Editing a nanobody against an IMPACT homolog

The target is the protein IMPACT homolog from Crassostrea, or possibly one domain of it: MYITGKSVEDNGNRFIGHATTAISYKQIRKSIVEVMRKEGVPSATHNVYAFRFQGQDGTIHEGSDDDGEYGAGRHLLKSLTDHEINNVLVIVSRWFSGNKLGPRRFTHISEVGLSAAKKLANNGLRKCIVLIPQ

The starting nanobody, numbered sequentially like the target, is: QVQLQESGGGLVQAGGSLRLSCAVSGSTVSSLDMGWYRQAPGKQREFVASIVLRRFTDYRDSVKGRFTISRDNAKNTVYLQMNSLKPEDTAVYYCNAIDPLNPDSDDEIDYWGQGTQVTVSS

In silico complex, binder last:
């Protein structure tokens, strides 16, 4: 199941993030389908995603997809890495208004993506698998 | 019931190329989440590549840029194009399918092929 974070609107552009726990490529594949079934999400101009999970052997597995928002997938992945967020798939939906935002679009993508990931961690009080080194 | 049949494996020199095929029967390839896994002797089966919803592709880091997953809906077939092959790519390669639209089960339904051997000599 996935958690939806806050939304951002800027000059008619809408951004919203979705996050789910994922610890395998099988879960990544299944979770993409689940989020893409949500009403409104298939109509988004871009559905950017990034994931990062640790396998049982300790190996880190990462991936991202821009879905036409050039550079956004890697940007979102870097945001997860910089915040030490693991065992998660994050999808950010953007509806393009016709009004370009330049670099601000990456700020929004990170913001709504992290919002969903952090909300997921809070809602999974007992069983959150987000690994934060201390 | 969905059935998967791999072909195209073989022996190839390092730096060479192979194209694996996975013929799908019992469903249409476009309605399935398709992927490739591999298993070397004494190792666990590992993810290689996937194509989800006809457009979202992912690759294991060690094969990114060298391998390409694709599908041909007319032939109901998924391919794995493997370029710049290395000895560490030696494994049995398995085609995998997941039915994302199975509304009557909480259990995932995975379909697996029998595998095809890829051997890369140095």
């Amino acid at each position: 199941m996935y958690i939806t974070g806050k939304s951002v609107e800027d000059n008619g552009n809408r951004f919203i993030g979705h996050a789910t726990t994922a610890i395998s490529y099988k879960q990544i594949r299944k979770s993409i389908v689940e989020v893409m079934r949500k009403e409104g999400v298939p109509s988004a101009t871009h559905n950017v995603y990034a994931f990062r999970f640790q396998g049982q052997d300790g190996t880190i597995h990462e991936g991202s997809d821009d879905d036409g928002e050039y550079g956004a997938g890697r940007h979102l992945l870097k945001s997860l890495t910089d915040h030490e967020i693991n065992n998660v798939l994050v999808i950010v939906s953007r509806w393009f208004s016709g009004n370009k935002l330049g670099p601000r679009r990456f700020t929004h993508i990170s913001e709504v993506g992290l919002s969903a990931a952090k909300k997921l961690a809070n809602n999974g009080l007992r069983k959150c698998i987000v690994l934060i080194p201390q | 019931q969905v059935q998967l049949q791999e072909s195209g494996g073989g022996l190839v020199q390092a730096g060479g190329s192979l194209r694996l095929s996975c013929a799908v029967s019992g469903s249409t390839v476009s309605s399935l989440d398709m992927g490739w896994y591999r298993q070397a002797p004494g190792k666990q089966r590992e993810f290689v590549a996937s194509i989800v919803l006809r457009r979202f592709t992912d690759y294991r880091d060690s094969v990114k840029g060298r391998f390409t997953i694709s599908r041909d809906n007319a032939k109901n077939t998924v391919y794995l194009q493997m370029n710049s092959l290395k000895p560490e790519d030696t494994a049995v390669y398995y085609c995998n399918a997941i039915d994302p639209l199975n509304p009557d089960s909480d259990d995932e339904i995975d379909y697996w092929g029998q595998g095809t051997q890829v051997t890369v000599s140095s």

Every structure here is computed, and every effect on binding is judged from those predictions rather than measured.

The first round puts leucine in place of the binder's Val52 and tyrosine in place of Ile98. The valine, in CDR2, rests on the target's helical Arg29 and Ile32; the isoleucine, in CDR3, on Lys26 and Arg29. How would you sum up the effect? Predicted binding is reduced, and the complex has no reliable pose. Larger side chains may crowd the helix, but neither edit can be blamed alone.

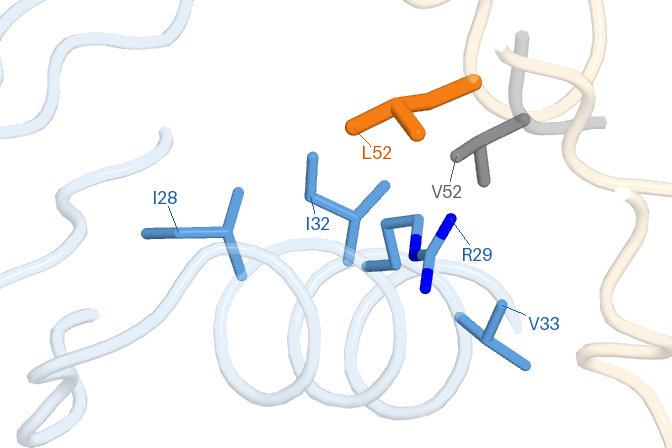
Leucine in place of Val52 near the target's Ile28, Arg29, Ile32 and Val33, with old side chains gray, new ones orange and target residues blue. Throughout, dashed lines are the polar contacts of just the one model drawn; a bond that most other predictions lack is treated as absent in the text.

The starting sequence remains the working design. Is tyrosine in place of Val52, over that same Arg29 and Ile32, harmful or helpful? Harmful, the prediction suggests. The binder cannot be placed with confidence, so perhaps the ring is hard to accommodate as this design sits.

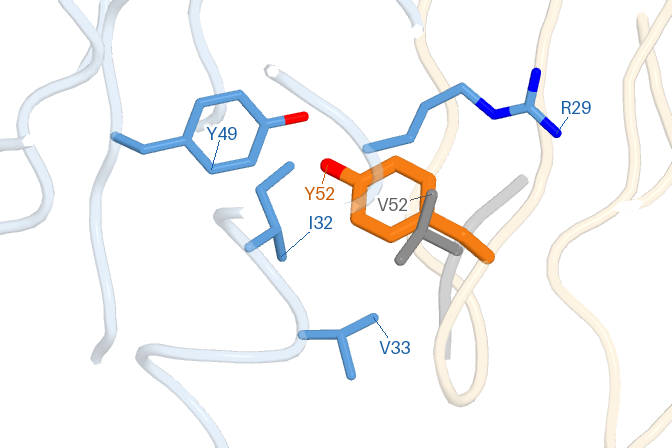
Tyrosine in place of Val52, overlaid on the earlier pose, with the target's Arg29, Ile32, Val33 and Tyr49.

Next door, the binder's Leu53 lies against the target's Val33 and Met36. Is binding preserved with arginine in its place? No, it is predicted to fall, and the docking becomes uncertain. A charged group is probably a poor partner for these two greasy residues.

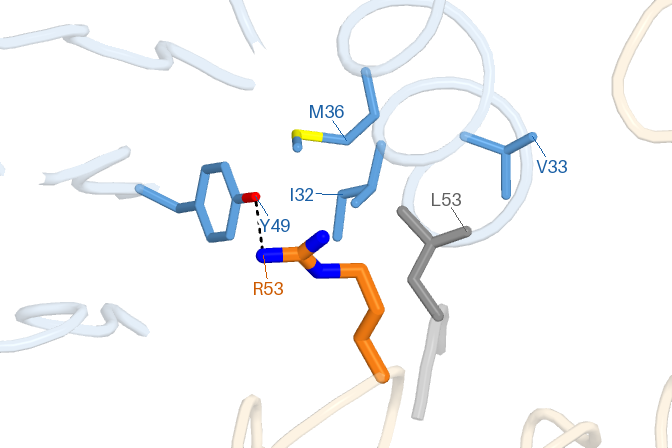
Arginine in place of Leu53, with the target's Ile32, Val33, Met36 and Tyr49.

In CDR1, Asp33 holds the target's Arg29 by a salt bridge and a backbone hydrogen bond, while Met34 only grazes it. Is it true that asparagine in place of Asp33, with alanine in place of Met34, would leave binding unaffected? No, modelled binding drops, with no dependable pose. Losing the negative charge is a plausible cause, though the alanine may also matter.

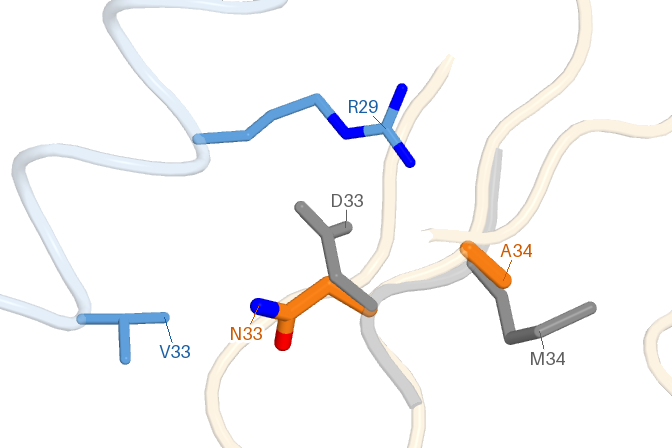
Asparagine and alanine in place of Asp33 and Met34, overlaid on the earlier pose, with the target's Arg29 and Val33.

Asp106 in CDR3 just brushes the target's Lys30. What follows from asparagine in its place? Weaker predicted binding, and an unsettled complex. So faint a contact hardly explains this, although longer-range attraction to the positively charged helix could contribute.

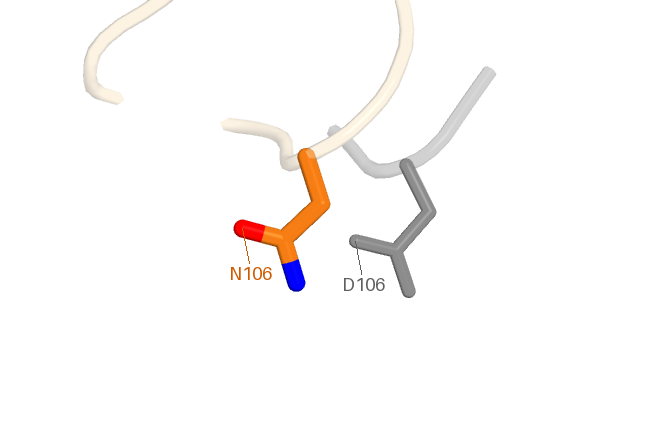
Asparagine in place of Asp106, overlaid on the earlier pose, with no target residue close enough to draw.

Phe56 in CDR2 nestles among the target's Ile32, Met36, Tyr49 and Asp67. Does tyrosine in its place harm or help? It appears to harm, as the prediction yields no trustworthy arrangement. The added hydroxyl may lack room or a partner in this largely hydrophobic spot.

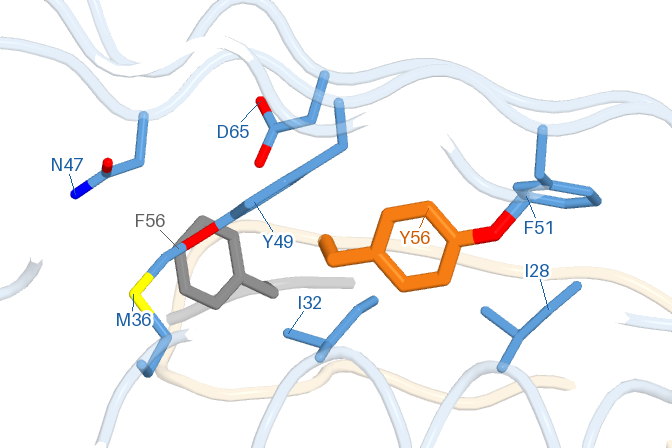
Tyrosine in place of Phe56, with target residues including Ile32, Met36, Asn47 and Tyr49.

Return to the binder's Met34, which scarcely reaches the target's Arg29. Does binding survive leucine in its place? It is predicted to weaken, again without a clear pose. The contacts offer no explanation; this position usually faces a nanobody's core and may support CDR1.

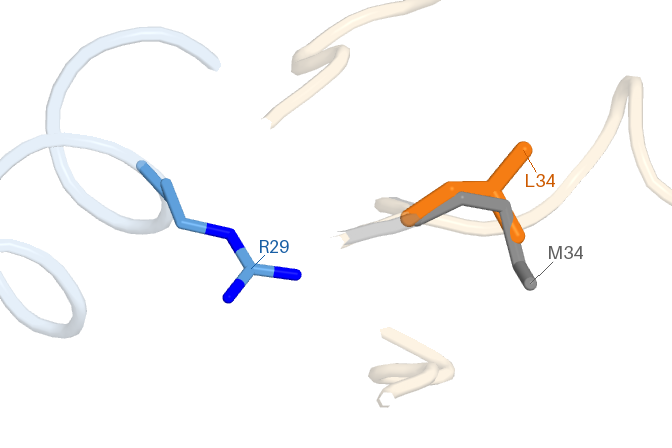
Leucine in place of Met34, overlaid on the earlier pose, with the target's Arg29.

In CDR3, Asn96 hydrogen-bonds to the target's Arg29, and Leu101 skims Arg37. Would arginine in place of Asn96 and glutamine in place of Leu101 leave binding untouched? No, it is expected to drop, and the binder's placement is doubtful. Arginine beside arginine suggests repulsion, but the two edits are not separated. The working design is still the original.

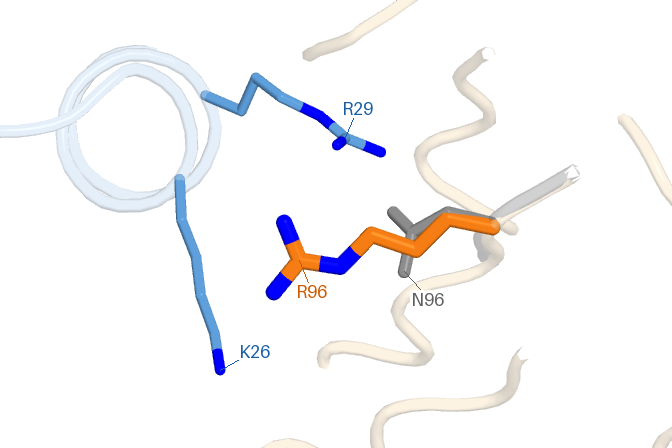
Arginine in place of Asn96, overlaid on the earlier pose, with the target's Lys26 and Arg29.

Now take alanine in place of that same Leu101 and tryptophan in place of Glu108, which forms salt bridges with the target's Lys26 and Lys30. What is the consequence? Greatly enhanced binding, by prediction, and both edits enter the working design. Yet Ala101 only grazes the target's Arg37, and Trp108 makes no consistent contact. The contacts do not explain the gain; CDR3 may settle differently, and neither edit can claim the credit alone.

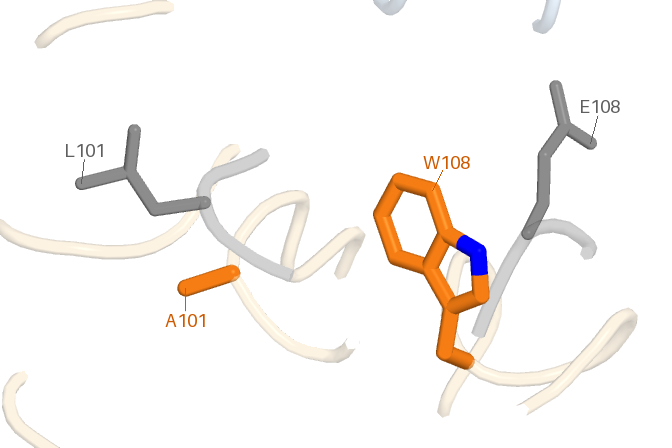
Tryptophan and alanine in place of Glu108 and Leu101, with the old binder overlaid on the new pose and no target residue close enough to draw.

Asp58 in CDR2 hydrogen-bonds to Tyr49 and lies against both it and Phe51, on a target strand. Is leucine in its place harmful or helpful? Helpful, according to the prediction, and it is carried forward. Leu58 meets the target's Ile28 and Tyr49, the binder's Thr57 gains a backbone hydrogen bond to Tyr49, and its Asp33 regains a salt bridge with Arg29. This hydrophobic patch between helix and strand probably prefers leucine to a partly buried charge.

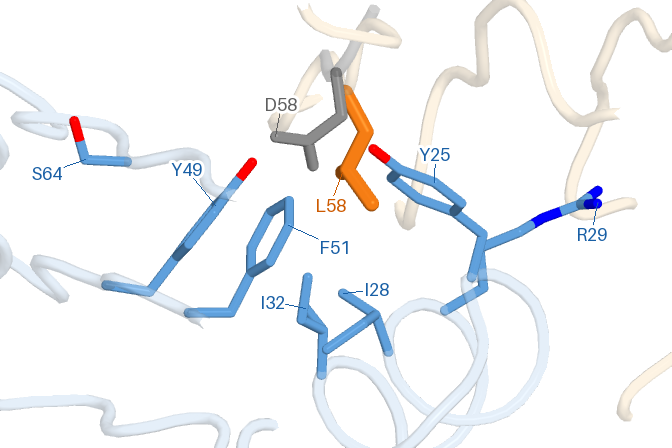
Leucine in place of Asp58, with target residues including Ile28, Tyr49 and Phe51.

Pro100 in CDR3 makes a backbone hydrogen bond to the target's Arg37. Is binding preserved with tryptophan in its place? Yes, essentially, in the model. The ring spreads over the target's Arg29, Lys30 and Val33, and the binder's Leu58 reaches Tyr25, but the hydrogen bond is gone. Gains and losses may cancel, and the proline stays.

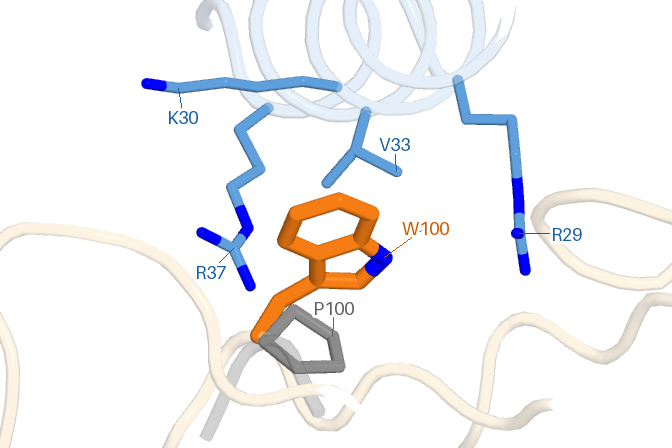
Tryptophan in place of Pro100, with the target's Arg29, Lys30, Val33 and Arg37.

Is it true that tyrosine in place of Asn96, a hydrogen-bond partner of the target's Arg29, would leave binding unaffected? Yes, predicted binding is about the same, and the edit is not kept. Tyr96 finds no lasting contact. The binder's Asp33, Ser50 and Ile98 each lose a contact with the helix, while Arg55, Thr57 and Leu58 gain ones with the target's Met36, Asp65 and Arg29. The asparagine's bond seems dispensable when the interface can readjust.

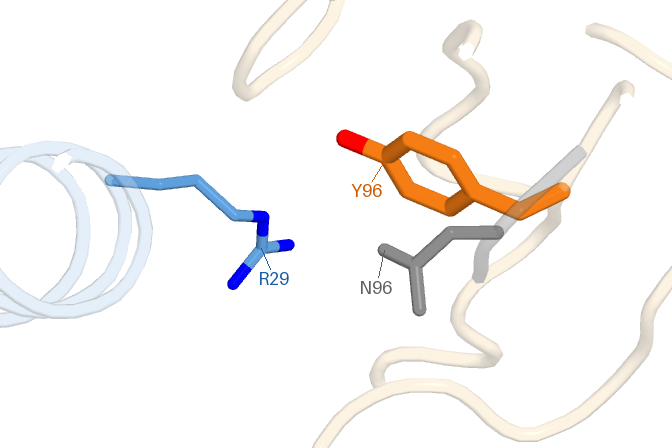
Tyrosine in place of Asn96, with the target's Arg29.

Consider isoleucine in place of Leu58, which touches the target's Ile28 and Tyr49, together with serine in place of Asp110, a CDR3 residue salt-bridged to Lys26. What is the net effect? Essentially unaltered predicted binding, so neither is adopted. Ile58 contacts the target's Tyr25, Arg29, Ile32 and Phe51, while Ser110 holds nothing steadily. Both edits may be tolerated, or one may offset the other.

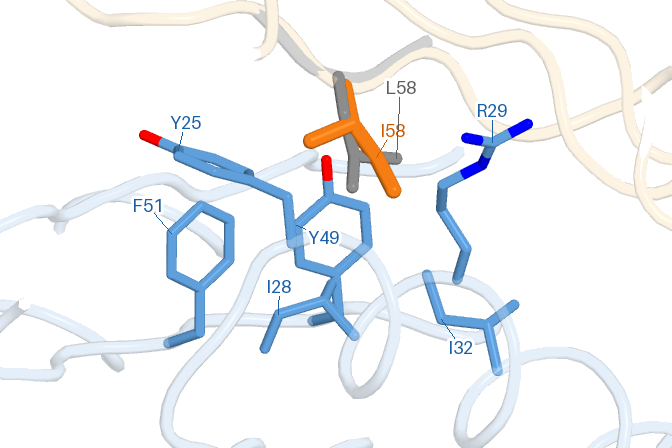
Isoleucine in place of Leu58, with target residues including Tyr25, Arg29, Ile32 and Phe51.

The binder's Tyr59, in CDR2, has only glancing contact with the target's Tyr25. Is phenylalanine in its place harmful or helpful? Neither, the model suggests, and the tyrosine remains. The new ring is just as peripheral, so the hydroxyl probably adds little.

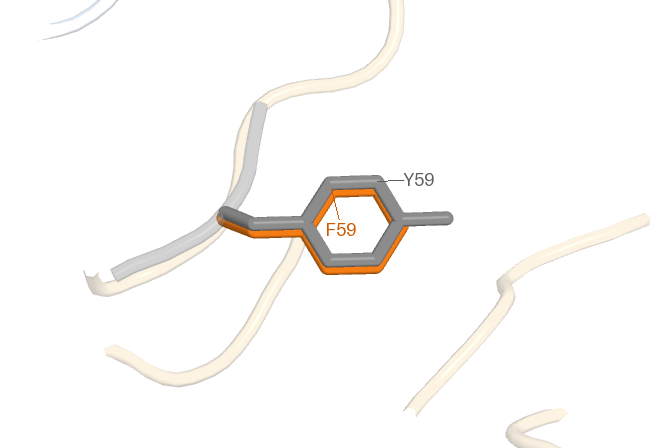
Phenylalanine in place of Tyr59, with no target residue close enough to draw.

The working design, carrying Leu58, Ala101 and Trp108, still has Val52 against the target's Arg29 and Ile32. Is binding preserved with tyrosine in place of Val52 here? Preserved and improved, by prediction, so the edit is kept. Tyr52 covers the target's Val33 and Met36, which the binder's Leu53 gives up, and Phe56 leaves Ile32. The binder's Asp33 gains contact with Val33, while Arg55 leans on the target's loop residue Asp67 and hydrogen-bonds to the backbone of Ala44. This very edit fared worse in the starting design, so the intervening changes presumably let the ring reach a hydrophobic surface that suits it.

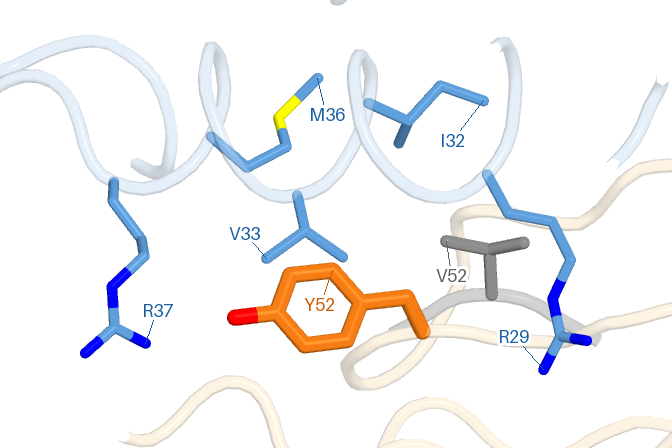
Tyrosine in place of Val52, with the target's Arg29, Ile32, Val33, Met36 and Arg37.

Would proline in place of Asn96, still hydrogen-bonded to the target's Arg29, leave binding as it is? No, predicted binding falls sharply. Pro96 hardly reaches Arg29, and the binder's Asp33 loses both its salt bridge there and its contact with Val33. Tyr52 slips from Met36 to Ile32, while Leu53 and Pro100 pick up the target's Met36 and Arg37. Since tyrosine gave up the same hydrogen bond harmlessly, the likelier cause is proline distorting the backbone at the base of CDR3.

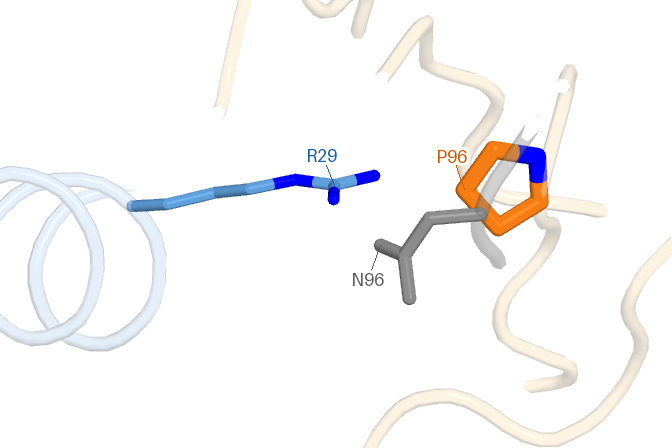
Proline in place of Asn96, with the target's Arg29.

The binder's Phe56 now rests on the target's Met36 and Asn47. How would you summarise aspartate in its place? Greatly reduced binding is predicted. Asp56 still touches Met36 but sits near the target's like-charged Asp67. The binder's Leu53 gains contact with Met36, and its Asp61 loses one with His61. Repulsion and the missing ring probably both count; as tyrosine also fared worse, the site seems to want a wholly nonpolar side chain.

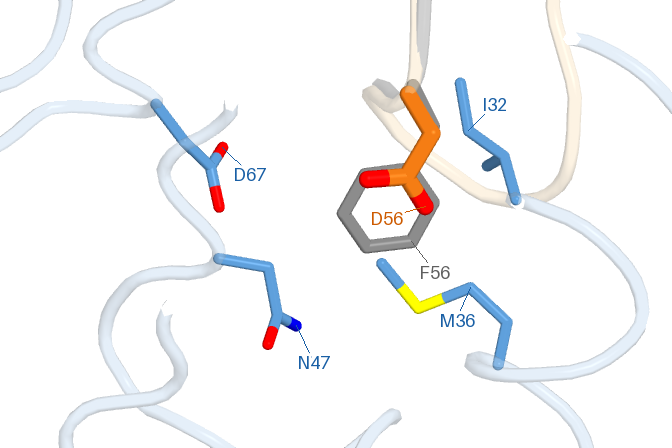
Aspartate in place of Phe56, with the target's Ile32, Met36, Asn47 and Asp67.

Ser50, at the start of CDR2, lies against the target's Arg29. Is proline in its place harmful or helpful? Very harmful, in the prediction, with no credible pose remaining. Proline lacks a backbone amide hydrogen and may disrupt the strand that carries this loop.

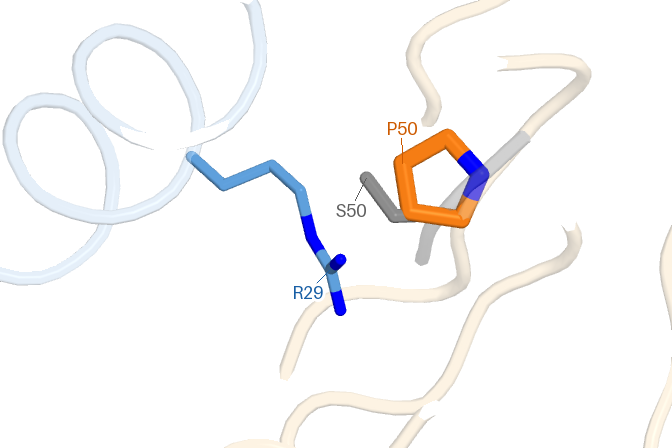
Proline in place of Ser50, with the target's Arg29.

The best design overall therefore carries Tyr52, Leu58, Ala101 and Trp108. It has a confidently modelled interface and is predicted to bind far better than the start: QVQLQESGGGLVQAGGSLRLSCAVSGSTVSSLDMGWYRQAPGKQREFVASIYLRRFTLYRDSVKGRFTISRDNAKNTVYLQMNSLKPEDTAVYYCNAIDPANPDSDDWIDYWGQGTQVTVSS

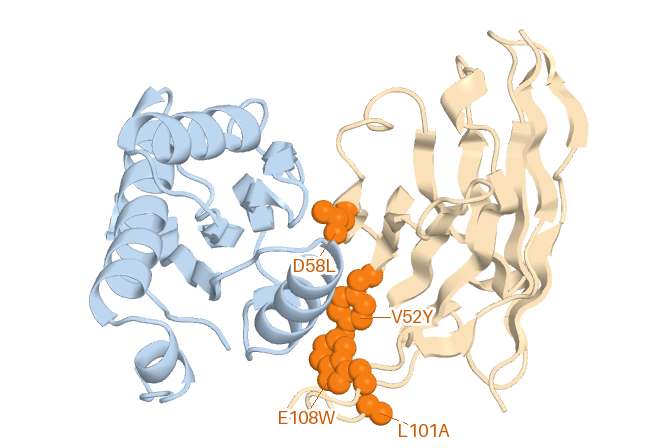
The whole final complex, with the target pale blue, the binder pale orange and the side chains that differ from the start as orange spheres.

What, then, does this target want? The predictions favor a binder that surrounds the target's Arg29, with an acid at binder position 33, hydrogen bonds from Tyr37 and Asn96, and close contact from Ser50 and Ile98. At the edges they retain complementary charges, the binder's Asp110 facing Lys26 and its Arg55 facing Asp67. The framework also contributes, with Phe47, Arg60 and Asp61 gathered around the target's Tyr25.

They favor hydrophobic cover for the rest: an aliphatic side chain at binder position 58 over the target's Ile28, Tyr49 and Phe51, phenylalanine at 56 against Met36, and tyrosine at 52 over Val33 and Met36, though that tyrosine helps only in the already edited design. Ala101 and Trp108 are supported as a pair, and in the final model the tryptophan does lie along the target's Lys30, Val33 and Glu34.

The predictions disfavor proline at binder positions 50 and 96, arginine at 53, and a hydroxyl or an acid at 56. They also counsel care with the binder's Met34 and Asp106, where even mild edits set back the starting design despite their slight contact with the target.